Researcher: The site on this DUF982 domain-containing protein from Phyllobacterium zundukense mixes acidic, basic and greasy side chains on a largely helical surface. How does an antibody Fv cover the hydrophobic parts without leaving charges buried and unpaired?

The target is: MRNRPFPYVTIMTERVGRMHNVSSVEEAAEWLVMYWPRKHGEKLEAARRACLDCLEGTVTCTAARDAFIDAAKEADIYIRQQKV

The starting design is: VH: EVQLVESGGGLVQPGGSLRLSCAASGYTSSNDLINWVRQAPGKGLEWVGWIETEDGDTTYAADFKRRFTFSLDTSKSTAYLQMNSLRAEDTAVYYCAKTKKYSRFLVLPIAVWGQGTLVTVSS VL: DIQLTQSPSSLSASVGDRVTITCSASQDGVYFSNWYQQKPGKAPKVLIYFFDLRQSGVPSRFSGSGSGTDFTLTISSLQPEDFATYYCQQNYKGIITFGQGTKVEIK

This is the structural model for those sequences.
């Protein structure tokens, strides 16, 4: 099964000065569930839902990526996104 | 719709062996994980392990690694649980159940369950 | 492996009561908790997954939350159809663990 790629979104990791480019819906979902710096958040919940819905085929990858960006901003770990 | 039907349960003496089957009907996919979960009478759920349908990779809970073996027959859409050296404490209803894996750590909750098959280990 | 301890093991409550069930992990580093409902003679069904996401079709009176090693399932207004046994479950690095269950009885 292919990944659902999207233009990367750069986030700050738990370590100061470290960054990670997230470039697929599967990777975004993994970060939102496994490694997120906050346990709660309105945008976090929405992003988890959007990514899972995209994996099930009911939401676009663009919508999932946008929700992920919003969650990263909510958690204060958003750095930048790939220019398209 | 995917449905799962277990079979092969029954009465067996301590030290005996039994093979359970889990037949899937309806659509299945390569990223399916077939779980085995057991429940002793009046007790809670206990995960036995899973088999990945894509490549047959198996993962067992620690207590079952030595005595229980999973396998697949993809031509029959059927998973198997071989149980050896059975003990009285293995008496339980055994469920097969399906989930999906989207990445190394992203595994969805177990949403599709069979009806269960009873295994009784008794003299 | 991680062990999950649910509290209480059982409870009796009246229709309309708020019910809270907790699930405590034996080790730090637990990432999420899923919640299942099981009625007698039936297979379990998913209520809440990934801490707080409600499965489609699950009534809004069910909610989940987590803090540290402690996770909760809350039923805000207990209904007669909610008498069942509830299990928490975690997947940690490919190992699934269930709590021992909490039986909810209607007074």
């Amino acid at each position: 099964m292919r990944n659902r790629p999207f233009p990367y979104v750069t986030i700050m990791t738990e370590r100061v000065g470290r960054m990670h480019n997230v470039s697929s819906v599967e990777e975004a979902a993994e970060w939102l569930v496994m490694y997120w710096p906050r346990k709660h958040g309105e945008k976090l919940e929405a992003a988890r839902r959007a990514c899972l819905d995209c994996l099930e085929g009911t939401v676009t990858c663009t919508a999932a990526r946008d929700a992920f960006i919003d969650a990263a901003k909510e958690a204060d770990i958003y750095i930048r996104q790939q220019k398209v | 719709e995917v449905q799962l039907v277990e079979s092969g349960g029954g009465l067996v003496q301590p030290g005996g062996s039994l093979r359970l089957s889990c037949a899937a009907s309806g659509y299945t996919s390569s990223n399916d994980l077939i779980n085995w979960v057991r429940q002793a009478p009046g007790k809670g759920l206990e995960w036995v392990g899973w088999i990945e349908t894509e490549d047959g990779d198996t993962t067992y809970a620690a207590d079952f690694k030595r005595r229980f073996t999973f396998s697949l027959d993809t031509s029959k859409s059927t998973a198997y649980l071989q149980m050896n050296s059975l003990r009285a404490e293995d008496t339980a209803v055994y469920y097969c159940a399906k989930t999906k894996k989207y990445s190394r750590f992203l595994v969805l909750p177990i949403a599709v369950w069979g009806q269960g098959t009873l295994v009784t280990v008794s003299s | 492996d991680i062990q999950l301890t649910q509290s209480p093991s059982s409870l009796s409550a009246s229709v309309g009561d708020r019910v809270t069930i907790t699930c405590s992990a034996s080790q730090d580093g637990v990432y999420f908790s899923n919640w299942y409902q099981q009625k007698p003679g039936k297979a379990p069904k998913v209520l809440i997954y990934f801490f707080d996401l409600r499965q489609s079709g699950v009534p809004s009176r069910f909610s989940g939350s987590g803090s540290g090693t402690d996770f909760t399932l809350t039923i805000s207004s207990l209904q007669p159809e909610d008498f069942a046994t509830y299990y928490c479950q975690q997947n940690y690095k490919g190992i699934i663990t269930f709590g021992q269950g909490t039986k909810v009885e209607i007074k």

Modeller: Every structure, gain, loss and neutral effect here is a computational estimate, not a measurement. Numbering is sequential along each chain; binder residues carry VH or VL, and the rest are the target's. Each variant is compared with the parent sequence, the best design so far. The starting design has no reliable pose.

Researcher: What do VH F105N and VL F32H do?

Modeller: The pair is predicted to be beneficial and becomes the parent sequence. A pose emerges in which VH N105, in CDR-H3, hydrogen-bonds to target E30 and Y35, while VL H32, in CDR-L1, rests on V33. Polar side chains may suit this partly polar surface better than phenylalanines, though neither mutation can be credited separately.

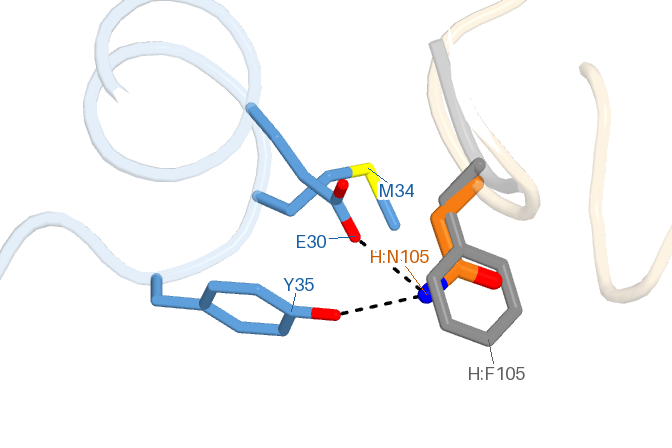
VH F105N near target E30, M34 and Y35, with the old side chain gray, the new one orange and target residues blue. Here and below, any dashes link polar atoms that lie close in one sampled model; the text follows the consensus of the predictions, so the two can differ.

Researcher: And VL V30R, in CDR-L1?

Modeller: It is predicted to be neutral and is not kept. The valine has no stable contact, and the arginine forms a salt bridge with target E14. An added charge pair need not improve a design.

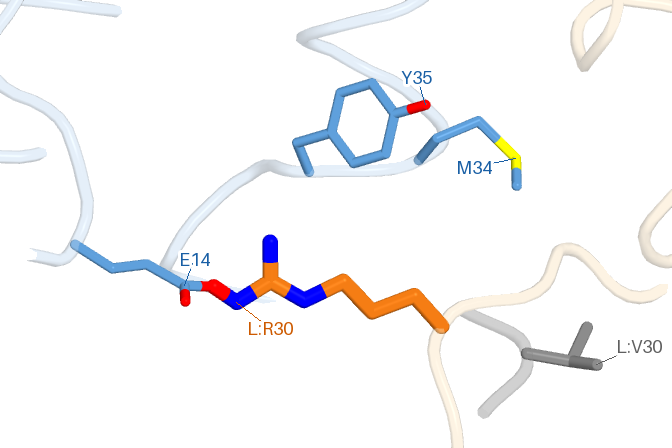
VL V30R with target E14, M34 and Y35.

Researcher: What about VH N105D with VL F50R?

Modeller: That ranks far worse, with no dependable pose. Aspartate would put a negative charge beside target E30, where the amide donates a hydrogen bond. In CDR-L2, arginine would replace a ring lying against V33 and L52, close to positive R48. Either mismatch could be responsible.

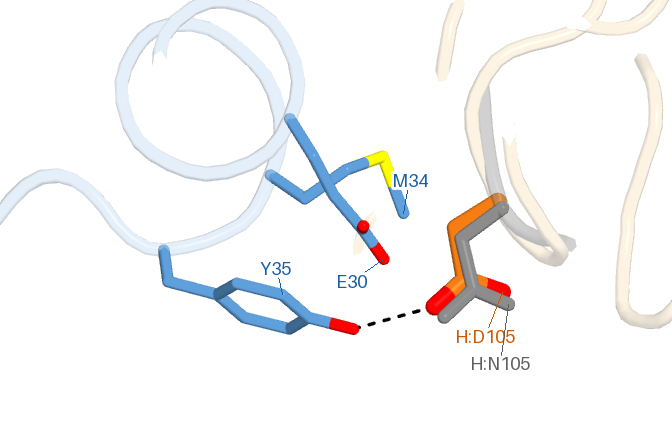
VH N105D with target E30, M34 and Y35.

Researcher: How does VH S103R fare?

Modeller: It ranks better and is carried forward. The CDR-H3 serine only hydrogen-bonds to target E30; arginine forms a salt bridge with it and lies along E26 and E27 too. A long, positive side chain plausibly suits this acidic cluster. VH N105 now bonds to E30 through its backbone, while VH Y102 gains contact with E26 and VL H32 with M34.

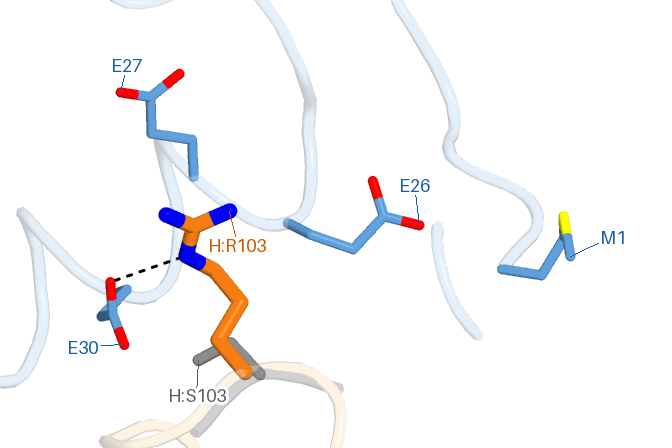
VH S103R with target M1, E26, E27 and E30.

Researcher: What happens with VH S29F and VL Y31F?

Modeller: They are predicted to be deleterious. VH position 29, in CDR-H1, has no lasting target contact with either residue, and VL position 31 touches M34 with or without its hydroxyl. The contacts don't explain the drop.

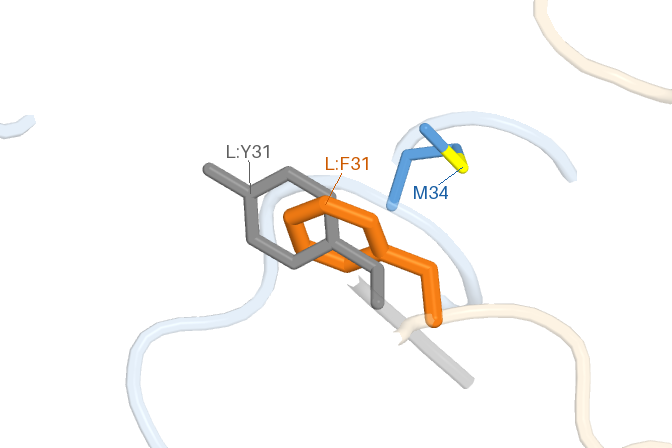
VL Y31F with target M34.

Researcher: And VH R104Q together with VL Y49N, F50E and F51Y?

Modeller: The variant ranks far worse and cannot be placed with confidence. In the parent sequence, VH R104 only grazes target E30, as VL F51 does K39. Framework residue VL Y49 covers L52, and VL F50 covers V33 and L52, so replacing those rings with polar groups is a likely cost, though it is not isolated.

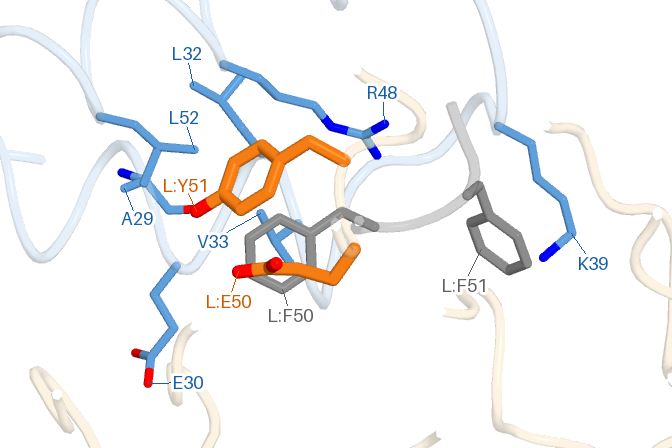
VL F51Y and F50E, laid onto the earlier design's pose, with target residues including V33, K39, R48 and L52.

Researcher: What about VH Y102F with VL D52Y?

Modeller: This ranks worse. VH F102 keeps the tyrosine's contacts with target E26 and L55. In CDR-L2, VL position 52 trades a hydrogen bond to H40 for packing against H40 and E45, and VL H32 loses M34. Those losses may matter, but so may the missing VH hydroxyl.

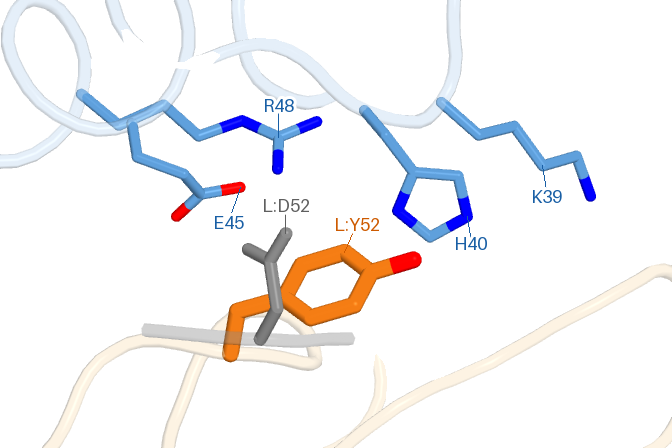
VL D52Y with target K39, H40, E45 and R48.

Researcher: Suppose VH R103K and L106Y are combined with VL H32F and Y49L?

Modeller: The prediction is strongly deleterious, with no reliable pose. All four positions touch the target in the parent sequence: VH R103 at the glutamates, VH L106 at A29 and E30, VL H32 at V33 and M34, and VL Y49 at L52. Lysine keeps the charge, but tyrosine might crowd the helix at A29. The blame cannot be assigned.

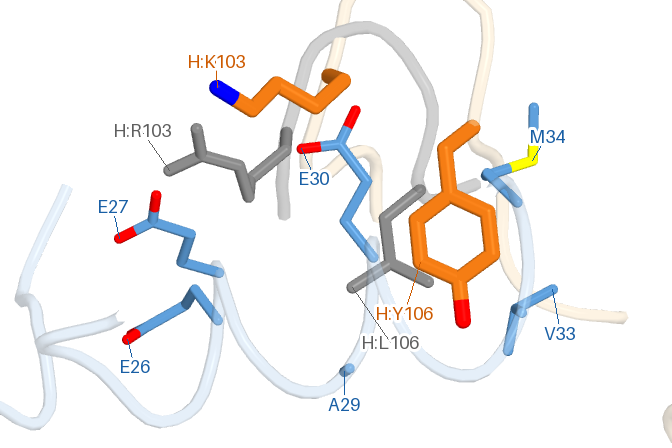
VH L106Y and R103K with target E26, E27, A29, E30, V33 and M34.

Researcher: And VH Y102L with VL D52A?

Modeller: They rank worse. The leucine keeps target L55 but loses E26, while the alanine gives up the H40 hydrogen bond and merely brushes R49. VL H32 again loses M34. The smaller side chains seem to cover less of the site.

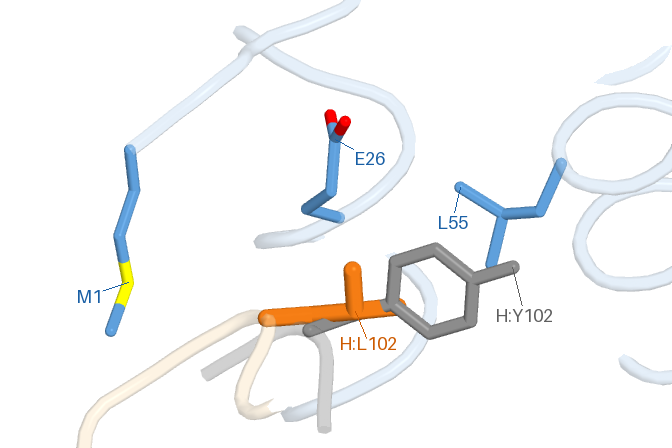
VH Y102L with target M1, E26 and L55.

Researcher: What comes of VL V30R, Y31F, F51A and I96W?

Modeller: Together they are predicted to be beneficial, giving a new parent sequence. VL R30 now lies on target M34. VL F31 leaves M34 for V33, K39, L44 and R48, and forms a backbone-to-backbone hydrogen bond with V33. The hydrocarbon stems of lysine and arginine can make good walls for a ring. VL A51 loses a faint touch on K39, and position 96 has no steady contact either way. Since V30R is neutral alone and Y31F appears in a worse variant, the gain probably depends on context.

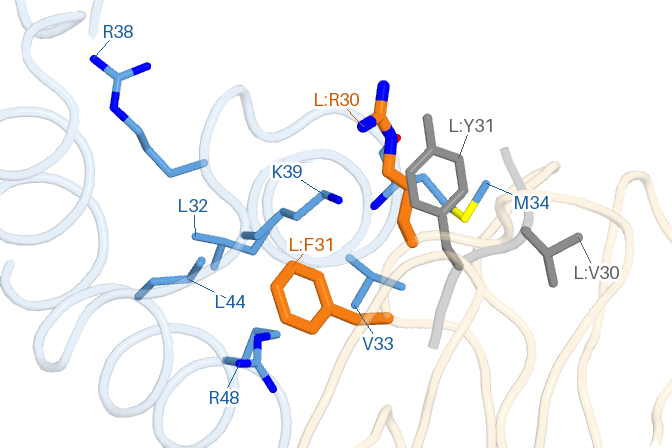
VL Y31F and V30R, with the old binder laid onto the new pose, near target residues including V33, M34, K39, L44 and R48.

Researcher: What about VH E52D with VL K93S?

Modeller: That variant ranks far worse. Neither position, in CDR-H2 and CDR-L3 respectively, holds a target contact before or after. Elsewhere, VL F31 loses its backbone bond and VH L106 loses E30, while VH N31 gains M1 and VL Y92 gains M34. The effect looks indirect, and its size is unexplained.

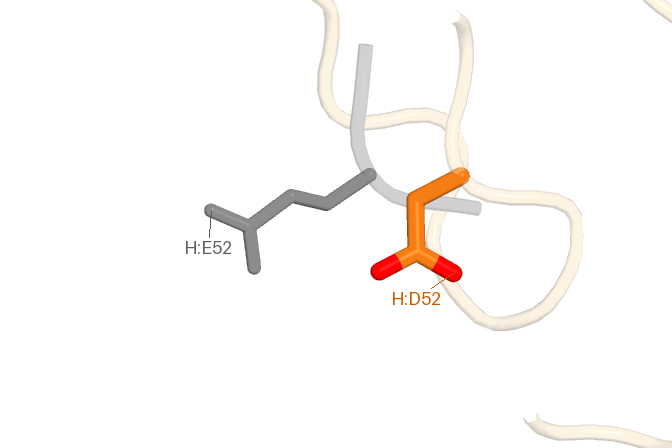
VH E52D, with no target residue close enough to draw.

Researcher: And VL G29V with G94N?

Modeller: They rank better, and both are kept. Neither new residue steadily touches the target, although VL G29 skims M34. However, VL D28 gains a salt bridge with K39, VL R30 bonds to the V33 backbone as VL F31 lets go of it, and VL L53 shifts from R48 to L52. Replacing flexible glycines may reshape or steady CDR-L1 and CDR-L3.

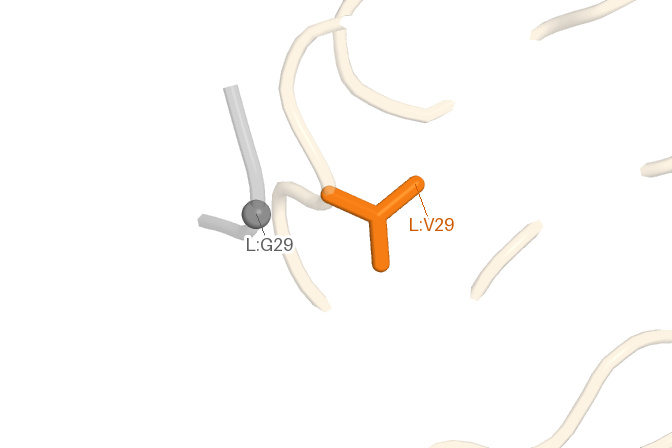
VL G29V, with no target residue within drawing range.

Researcher: How do VH R103N and N105Y compare?

Modeller: They are predicted to be strongly deleterious. VH N103 hydrogen-bonds to target E30 but lacks the salt bridge and the reach across E26 and E27. VH Y105 still packs against E30 and M34, yet loses the hydrogen bonds to E30 and Y35. VH L106 and VL D28 lose contacts too, and new bonds from VH Y102 to L55 and E56 apparently don't compensate.

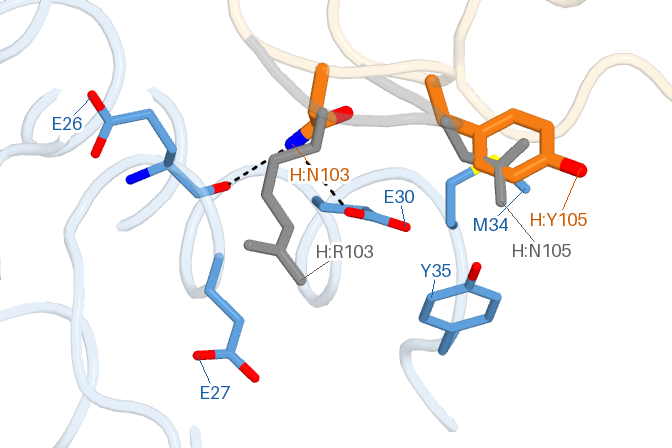
VH N105Y and R103N with target E26, E27, E30, M34 and Y35.

Researcher: What does VH L106I do alone?

Modeller: It ranks worse. Isoleucine keeps target A29 and E30 but loses E26. Nearby, VH N105 swaps its Y35 bond for one to E30, and VH Y102 leaves E26 to bond with L55 and E56. The VL D28 salt bridge also goes. As the two side chains are isomers, shape probably matters: branching nearer the backbone may unsettle the loop.

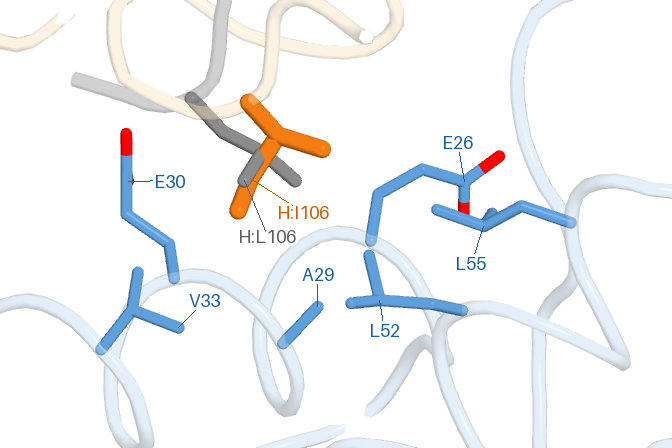
VH L106I with target E26, A29, E30, V33, L52 and L55.

Researcher: And VL H32P with N94D?

Modeller: The pair is predicted to be deleterious. Proline keeps target V33 but not M34, and VL R30 loses both M34 and its V33 backbone bond. VH L106 loses E26, though VL L53 and S67 pick up R48 and K39. Proline may distort CDR-L1, but VL D94 could contribute despite making no stable contact.

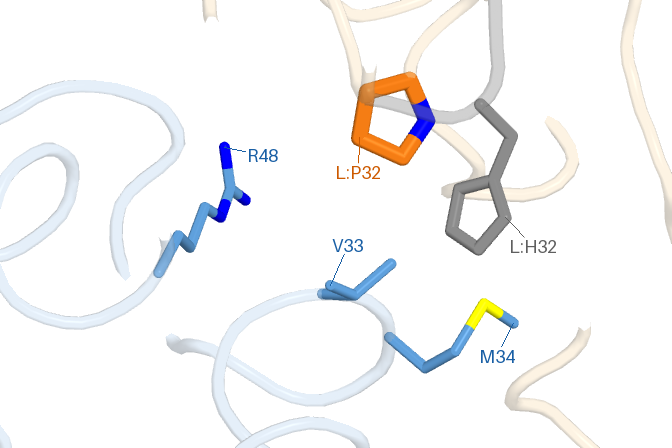
VL H32P with target V33, M34 and R48.

Researcher: What about VL F31D with D52Y?

Modeller: The effect is predicted to be neutral, so the parent sequence stays. VL D31 gives up the ring's broad packing but forms a salt bridge with target R48. VL Y52 surrenders the aspartate's bridge to R48, escapes the like charge of E45, and rests on H40 and E45. VL D28 switches from K39 to R38, and VL R30 trades its V33 bond for an approach to positive R38. Gains and losses may cancel, with R48 still paired.

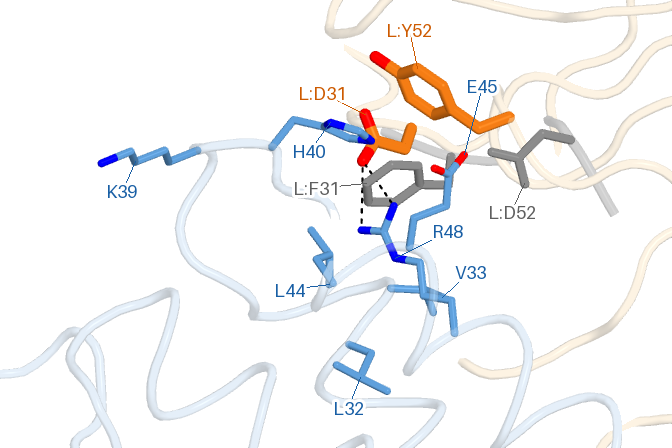
VL F31D and D52Y with target residues including V33, K39, H40, E45 and R48.

Researcher: Which design is best overall?

Modeller: The one carrying VH S103R and F105N with VL G29V, V30R, Y31F, F32H, F51A, G94N and I96W. It ranks far better than the start, and its predicted interface is confident.

Its sequence is: VH: EVQLVESGGGLVQPGGSLRLSCAASGYTSSNDLINWVRQAPGKGLEWVGWIETEDGDTTYAADFKRRFTFSLDTSKSTAYLQMNSLRAEDTAVYYCAKTKKYRRNLVLPIAVWGQGTLVTVSS VL: DIQLTQSPSSLSASVGDRVTITCSASQDVRFHSNWYQQKPGKAPKVLIYFADLRQSGVPSRFSGSGSGTDFTLTISSLQPEDFATYYCQQNYKNIWTFGQGTKVEIK

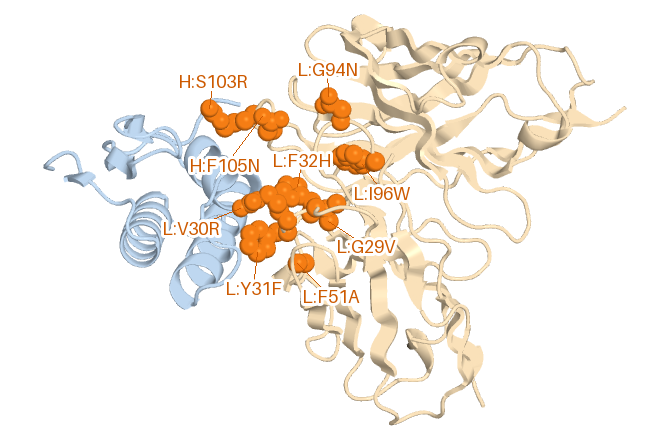
The final complex, with the target pale blue, the binder pale orange and side chains that differ from the start as orange spheres.

Researcher: So what does this target want from a binder?

Modeller: At target E26, E27 and E30, the predictions favor a CDR-H3 with long, positive VH R103, a small amide at VH N105 bonding to Y35, leucine rather than isoleucine at VH 106, and VH Y102 reaching L55.

Over V33, M34 and L52, they favor rings at VL H32, Y49 and F50, with VL R30 bonding to the backbone of V33, M34 and W36. Around K39 and R48, they favor acidic partners, here VL D28 and D52, beside VL F31, although pairing R48 from position 31 ranks about as well.

They argue against an acid facing E30, charged replacements for VL F50 and proline at VL 32, though these appear only in combinations. Residues with no target contact also deserve care, since changing them can move the predicted outcome either way.